# Mutating a nanobody against a bacterial IS200/IS605 family transposase

Target, the transposase: MAQDYRHSNTSVSLLNYHFVWIVRRRRKLLEGTVDDRLKALIYQAVKEIDCEVIALETHYDHVHLFVNTHPRLAPYQVMHKVKGFTAHALRAEYPWLKTKLPSLWTRSYFVSTAGNVSGDTIKRYVEEQKSR

Starting binder, a nanobody (VHH): QVQLQESGGGLVQAGGSLRLSCAASGSLSDDYFMGWYRQAPGKQREFVAISVTDSTIYAGSVKGRFTISRDNAKNTVYLQMNSLEPEDTAVYYCNVKDDNGEYWGQGTQVTVSA

In silico complex, binder last:
């Protein structure tokens, strides 16, 4: 991952993305133990693709994920893993999710490059949006 | 079929303000992103701002100067652009993403003179 990407250079190119995606039908399900478990599952999914969570915030019906990825992963691959893994596991652990919704997440997502920013800076940014 | 109508572009002096509007008509799913991208001549289209549920996200170059807001009852998004700079000159495109697809407006020209 952070190995020699370029044969003669000592620098390593790291990619930070900001992803945002929504609970199907904007249901406000990300609270309590469901929210706690979702966050743990996101950390696990990101680790399984050799990436690192920079910051993670949930807001009842949507998720903000800042993640450090390696350059061989396209954004859609990260989202496929994270959405697929979390939906499968949460619906197994909370079976009522299967009867309440046809899927946990929407198909769409937002992504942008985020640069190198601290988790505290990102967390403050998201919190400032809620107070507005 | 979803259709997007932008308005509010024009010519303004540096330091001035403009407000863009984008109204979506047609059948949107309940879960959608609305926002703004821009494209200056000879450059690739770049992200400006997006509204998702009760969160907003801004490109670094516009943060603190631009404010996105949304009226869900009207399926309309607004972009208040303050402290405009010549580098903000571009065609601004409204963008909507829902579960059925991604939709773009035809664009509105914003020109900021020195």
């Amino acid at each position: 991952m952070a190995q020699d990407y370029r044969h003669s250079n000592t620098s390593v190119s790291l990619l930070n993305y900001h992803f945002v995606w929504i609970v199907r039908r904007r249901r406000k399900l990300l609270e309590g133990t469901v929210d706690d478990r979702l966050k743990a599952l996101i950390y696990q999914a990101v680790k399984e693709i050799d990436c690192e969570v920079i910051a993670l915030e949930t807001h009842y019906d949507h998720v903000h994920l800042f993640v450090n990825t390696h350059p061989r992963l396209a954004p859609y691959q990260v989202m496929h893993k994270v959405k697929g893994f979390t939906a499968h596991a949460l619906r197994a652990e909370y079976p009522w999710l299967k009867t309440k919704l046809p899927s946990l997440w929407t198909r769409s997502y937002f992504v942008s490059t985020a640069g190198n920013v601290s988790g505290d800076t990102i967390k403050r940014y998201v919190e400032e949006q809620k107070s507005r | 079929q979803v259709q997007l109508q932008e308005s509010g572009g024009g010519l303004v002096q540096a330091g001035g303000s403009l407000r863009l509007s984008c109204a979506a008509s047609g059948s949107l799913s309940d879960d959608y992103f609305m926002g703004w991208y821009r494209q200056a001549p000879g450059k690739q289209r770049e992200f400006v701002a997006i509204s998702v549920t009760d969160s907003t996200i801004y490109a670094g170059s516009v943060k603190g100067r631009f404010t996105i807001s949304r009226d869900n009852a009207k399926n309309t998004v607004y972009l208040q652009m303050n402290s405009l700079e010549p580098e903000d000159t571009a065609v601004y495109y409204c963008n909507v993403k829902d579960d059925n697809g991604e939709y773009w407006g035809q664009g509105t020209q914003v020109t900021v003179s020195a």

The site comprised target strands bearing H18, V20, I22, H62, H64 and F110, loops including R24 to R26, D61 and T106 to Y109, and a helix carrying Y125. Numbering is sequential along each chain, not an antibody scheme. All structures and binding effects here were computed, not measured.

Mutations always refer to the binder, and each trial was built on and compared with the best design so far.

## Trial 1: T53→Y, K97→F, D99→T

In CDR2, T53 lay against target R26 and D61 and hydrogen-bonded to H62. In CDR3, K97 grazed target Y109, while D99 formed a salt bridge with R24, touched T106 and hydrogen-bonded with R107.

Predicted binding was far weaker, and the variant could not be placed reliably. Losing the salt bridge may have contributed, but the three effects could not be separated.

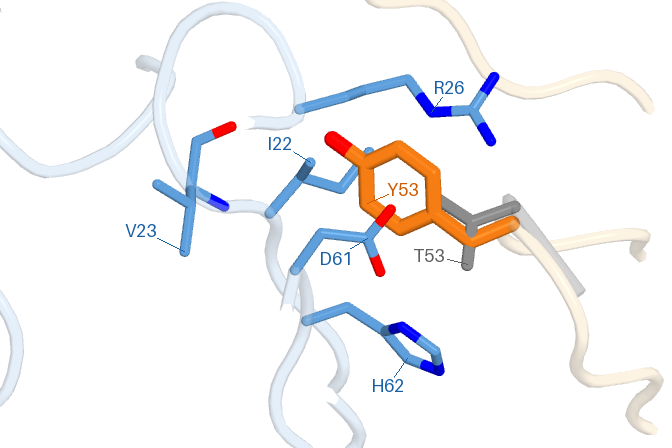
T53→Y laid onto the earlier pose near target R26, D61 and H62, with the old side chain gray, the new one orange and target residues blue. Only one of the repeated predictions is pictured each time, with dashes for its possible hydrogen bonds; the discussion ignores those that don't recur across predictions.

## Trial 2: I57→L

I57, in CDR2, rested against target H18, V20, H64 and F110. With leucine, predicted binding was essentially unchanged, and isoleucine stayed. Leucine reached only H18 and F110, suggesting that the other two contacts were dispensable.

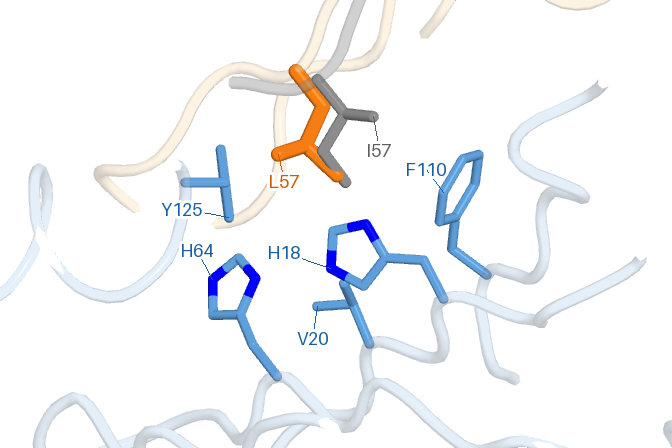
I57→L beside target H18, V20, H64 and F110.

## Trial 3: Y32→F

Y32, in CDR1, only brushed target I22. Removing its hydroxyl left the modelled interaction about the same, and the mutation was not kept. Phenylalanine made the same glancing contact, so the hydroxyl probably added little.

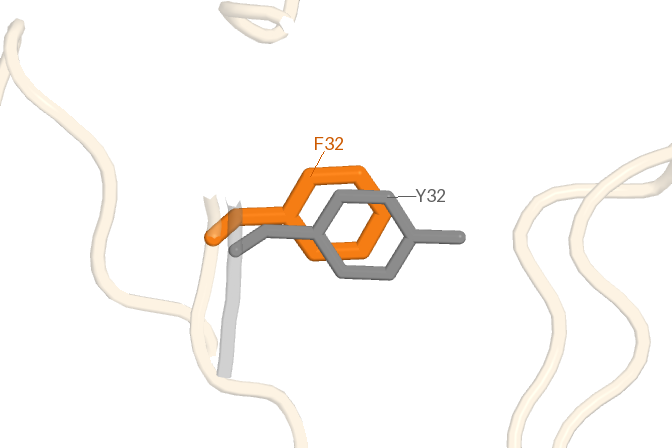
Y32→F, with no target residue close enough to draw.

## Trial 4: D31→N, D99→R

D31, in CDR1, contacted target I22, R26 and T106 and hydrogen-bonded to the R25 backbone. D99 was paired with target R24.

The double mutant was predicted to bind far more weakly, and no dependable complex emerged. It removed two negative charges and added a positive one beside arginine-rich loops, a likely electrostatic mismatch.

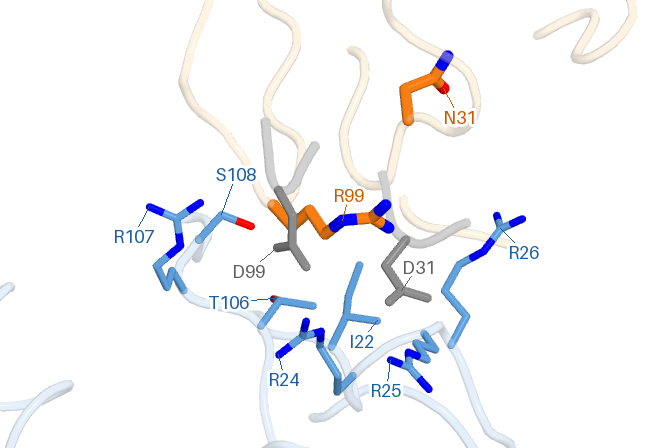
D31→N and D99→R near target R24, R25, R26 and R107.

## Trial 5: D99→E

This mutation lengthened the acid facing target R24, T106 and R107 by one carbon. The variant was predicted to bind about as well, so aspartate remained. Glutamate kept the salt bridge and the T106 contact but lost the R107 hydrogen bonds, hinting that charge mattered more than exact geometry.

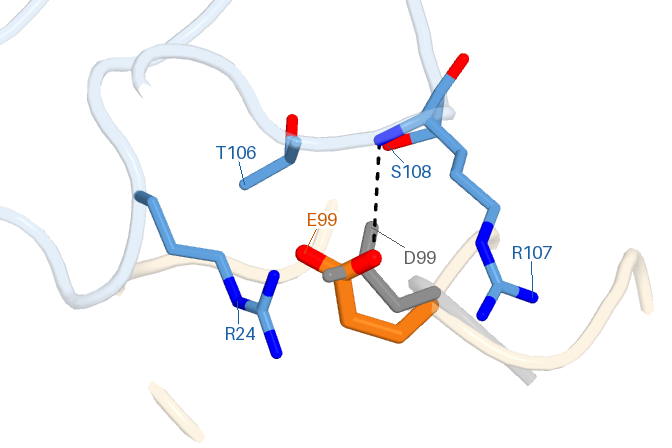
D99→E beside target R24, T106 and R107.

## Trial 6: S55→G, I57→T

S55, in CDR2, hydrogen-bonded to target H62 and H64, while I57 lay on the neighboring strand surface.

The modelled interaction got weaker. Glycine only skimmed H62, and threonine touched H18 and Y125, with a backbone hydrogen bond to Q129. The cost could have come from losing serine's bonds, making position 57 polar, or both.

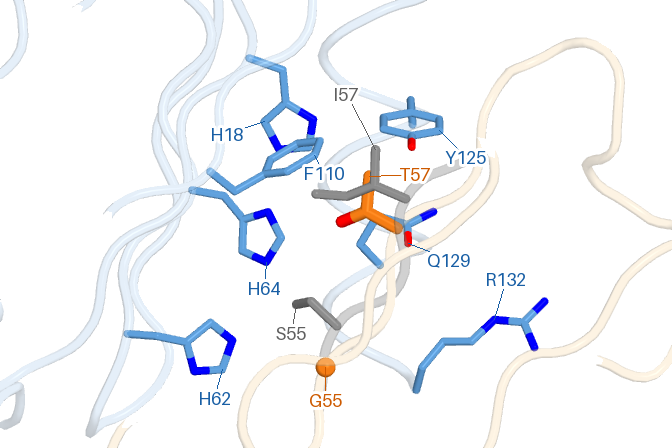
S55→G and I57→T near target H18, H62, H64, Y125 and Q129.

## Trial 7: I57→R

Arginine replaced the isoleucine that met target H18, V20, H64 and F110. This was predicted to destabilize the complex greatly, leaving its arrangement uncertain. A long, charged side chain probably fitted poorly among these rings and nonpolar groups.

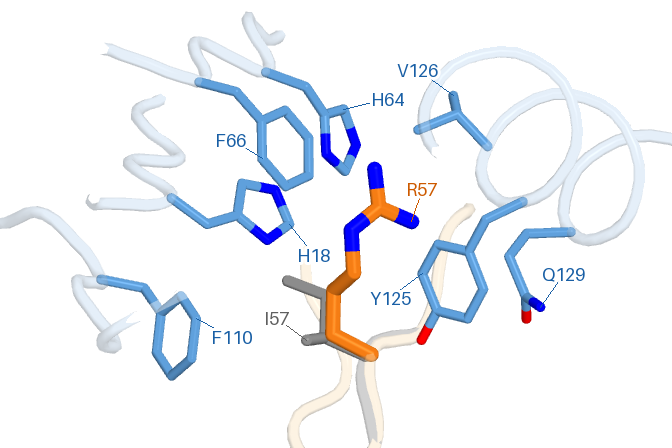
I57→R laid onto the earlier pose near target H18, H64, F110 and Y125.

## Trial 8: I50→L, T53→R, T56→L

All three positions lay in CDR2. I50 touched target F110, T53 sat by R26, D61 and H62, and the T56 backbone hydrogen-bonded to Y125.

Predicted binding was stronger, and this became the best design so far. R53 formed a salt bridge with target D61 and a hydrogen bond to the V23 backbone, while lying against H62 and the like-charged R26. L50 still touched F110, L56 made no lasting contact, and binder V52 lost its packing with target V20. Arginine's new bonds were a plausible source of the gain, although it was never tested alone.

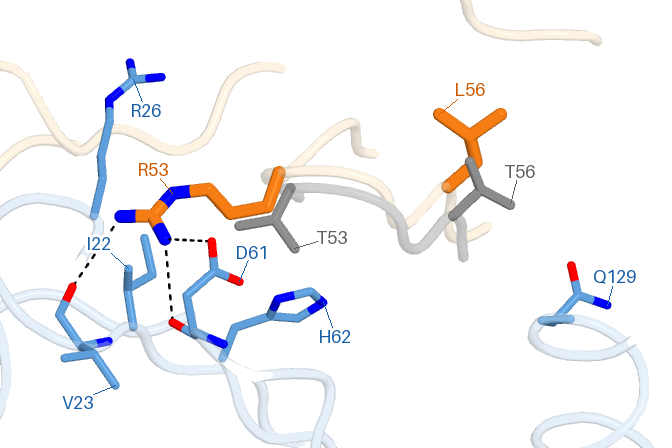
T53→R and T56→L with target V23, R26, D61, H62 and Q129.

## Trial 9: D30→N, D31→H, D54→P

In CDR1, the D30 backbone hydrogen-bonded to target R26, with which D31 now formed a salt bridge. D54, in CDR2, lightly touched target H59 and H62.

The variant was predicted to bind much worse. Neither N30 nor H31 held on to the target, and P54 just grazed H62. Binder R53 also lost its salt bridge with D61, despite gaining a backbone bond to R26, and V52 gained contacts with target V20 and H62. Removing three acids while stiffening CDR2 may have disturbed the network around R26 and D61.

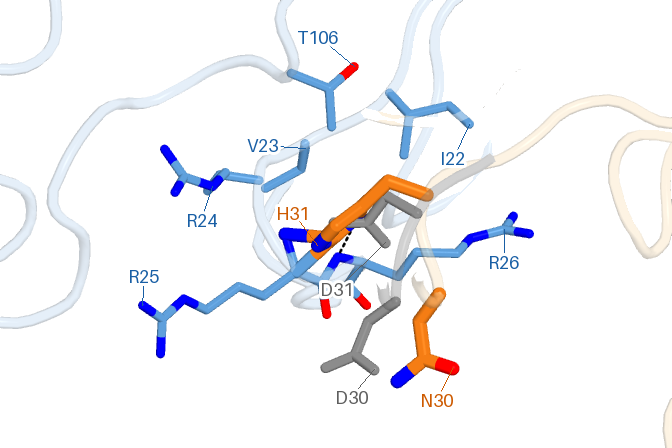
D30→N and D31→H beside target R24, R25, R26 and T106.

## Trial 10: F33→R, I57→H, D99→Y

F33, in CDR1, nestled among target V20, I22, S108, Y109 and F110. I57 adjoined that patch, and D99 bridged to target R24.

The modelled interaction got far weaker, with no trustworthy binding mode. Putting charge on a largely hydrophobic patch and removing the acid were both plausible causes, and histidine's share was unknown.

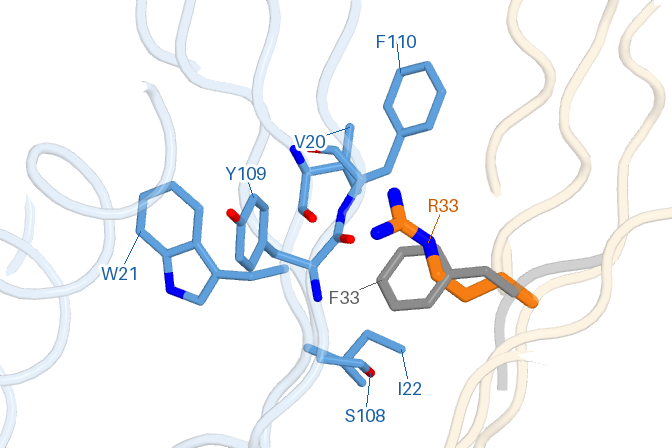
F33→R laid onto the earlier pose among target V20, I22, Y109 and F110.

## Trial 11: Y32→R, F33→S

Y32 sat at the fringe of target I22 and R26, while F33 covered the patch around V20 and F110.

Together these mutations were predicted to destabilize the complex severely, and its geometry could not be settled. Serine would leave much of the patch uncovered, and arginine might repel R26; either could explain the loss.

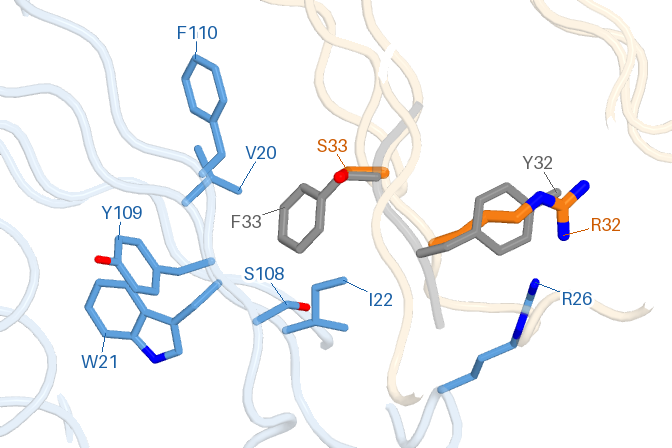
Y32→R and F33→S laid onto the earlier pose near target V20, I22, R26 and F110.

## Trial 12: D99→L

Leucine, similar in shape but uncharged, replaced the aspartate that engaged target R24, T106 and R107. Predicted binding was much weaker, with no reliable placement. Every variant lacking an acid here had fared similarly, and this single mutation gave the clearest evidence that the carboxylate mattered.

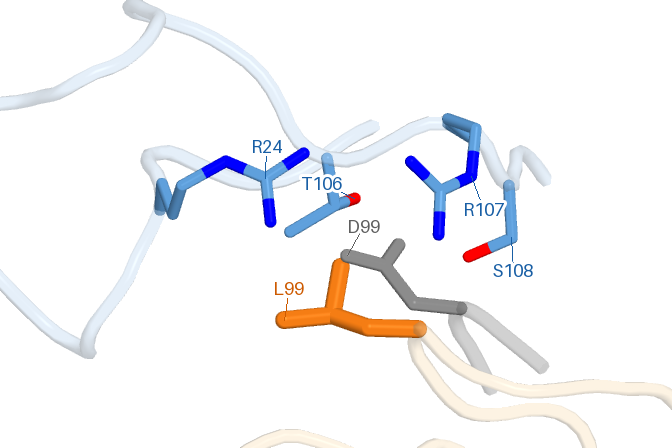
D99→L laid onto the earlier pose beside target R24, T106 and R107.

## Trial 13: I57→V

Valine shortened by one carbon the side chain touching target H18, V20, H64 and F110. The variant was predicted to bind more tightly and became the best design so far. V57 retained only the H18 contact, so the contacts did not explain the gain. A compact nonpolar residue may simply have settled in more easily.

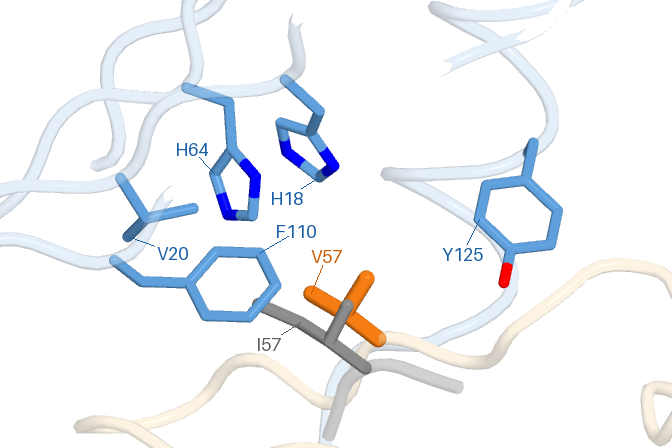
I57→V beside target H18, V20, H64 and F110.

## Trial 14: V52→Y, D54→S, S55→D

In CDR2, V52 lay loosely by target V20, I22 and H62. D54 shared a backbone hydrogen bond with target S131, and S55 bonded to H62 and H64.

The triple mutant was predicted to bind far worse and had no well-defined position on the target. Tyrosine may have crowded the interface, or aspartate may have disrupted the histidine bonds and repelled target D61.

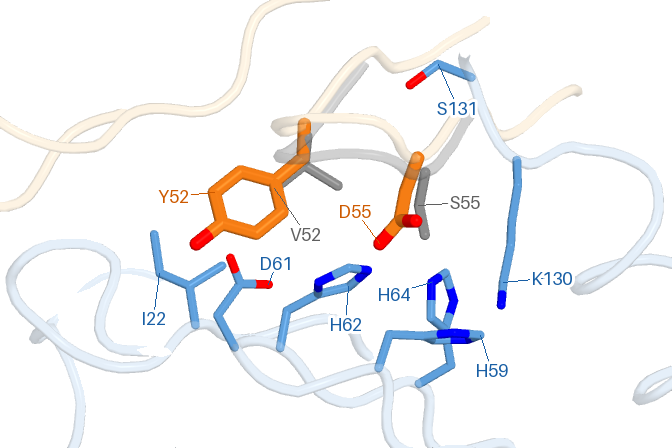
V52→Y and S55→D laid onto the earlier pose near target I22, D61, H62 and H64.

## Trial 15: Y58→V, D98→E

Y58, in CDR2, leaned on target Q129 and hydrogen-bonded to Y125 through its backbone. D98, in CDR3, was only marginally in touch with target S108.

The pair was predicted to stabilize the complex, and both mutations were kept. V58 preserved the backbone bond but lost the Q129 contact, while E98 remained peripheral. These contacts offered no clear reason for the gain, and neither mutation could be credited alone.

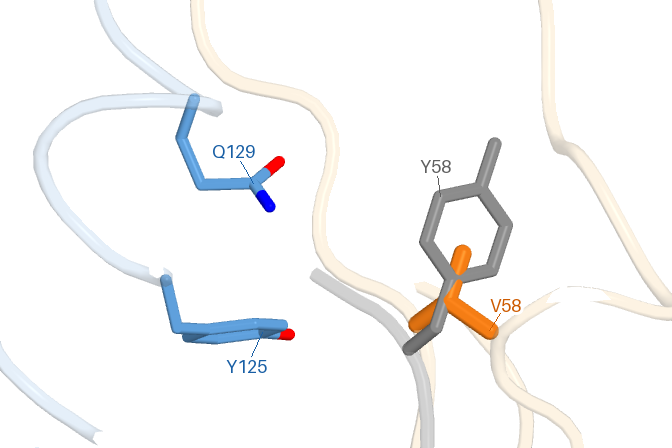
Y58→V beside target Y125 and Q129.

## The final design

The best design overall came from trial 15: QVQLQESGGGLVQAGGSLRLSCAASGSLSDDYFMGWYRQAPGKQREFVALSVRDSLVVAGSVKGRFTISRDNAKNTVYLQMNSLEPEDTAVYYCNVKEDNGEYWGQGTQVTVSA

It carried I50→L, T53→R, T56→L, I57→V, Y58→V and D98→E. Its interface was modelled with confidence, and its predicted binding was far stronger than the starting nanobody's.

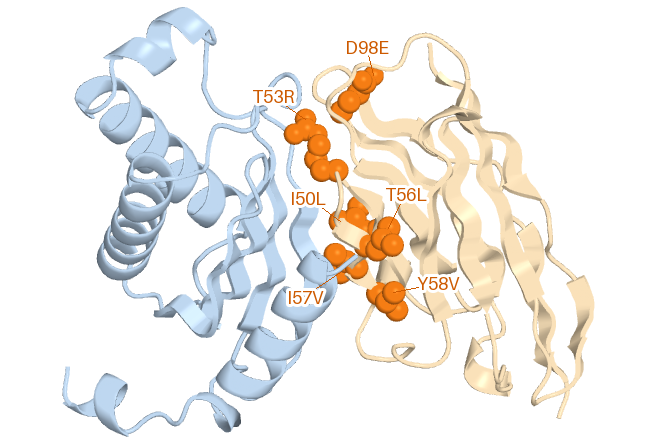
The final complex, with the target pale blue, the binder pale orange and the mutated side chains as orange spheres.

## What this target wants from a binder

The predictions favor a nonpolar center with matched charges around it. In the center, binder F33 covered target V20, I22 and F110, with binder F47 and L50 also meeting F110. Position 57, by target H18, did best with a compact hydrophobic residue, valine.

Around that center, the predictions favor aspartate or glutamate at binder position 99, facing target R24. They also support aspartate at 31 by the same basic loop, arginine at 53 paired with target D61, and serine at 55 bonding to H62 and H64. Those three preferences, like that for F33, rest on combined mutations and are less certain. Toward the helix, the backbone at binder position 58 bonded to target Y125 without needing an aromatic side chain, and binder K63 paired with target E128.

The predictions argue most clearly against removing the acid at 99 or placing arginine at 57. More tentatively, they discourage stripping acids from CDR1, making position 33 small or charged, and giving up serine at 55.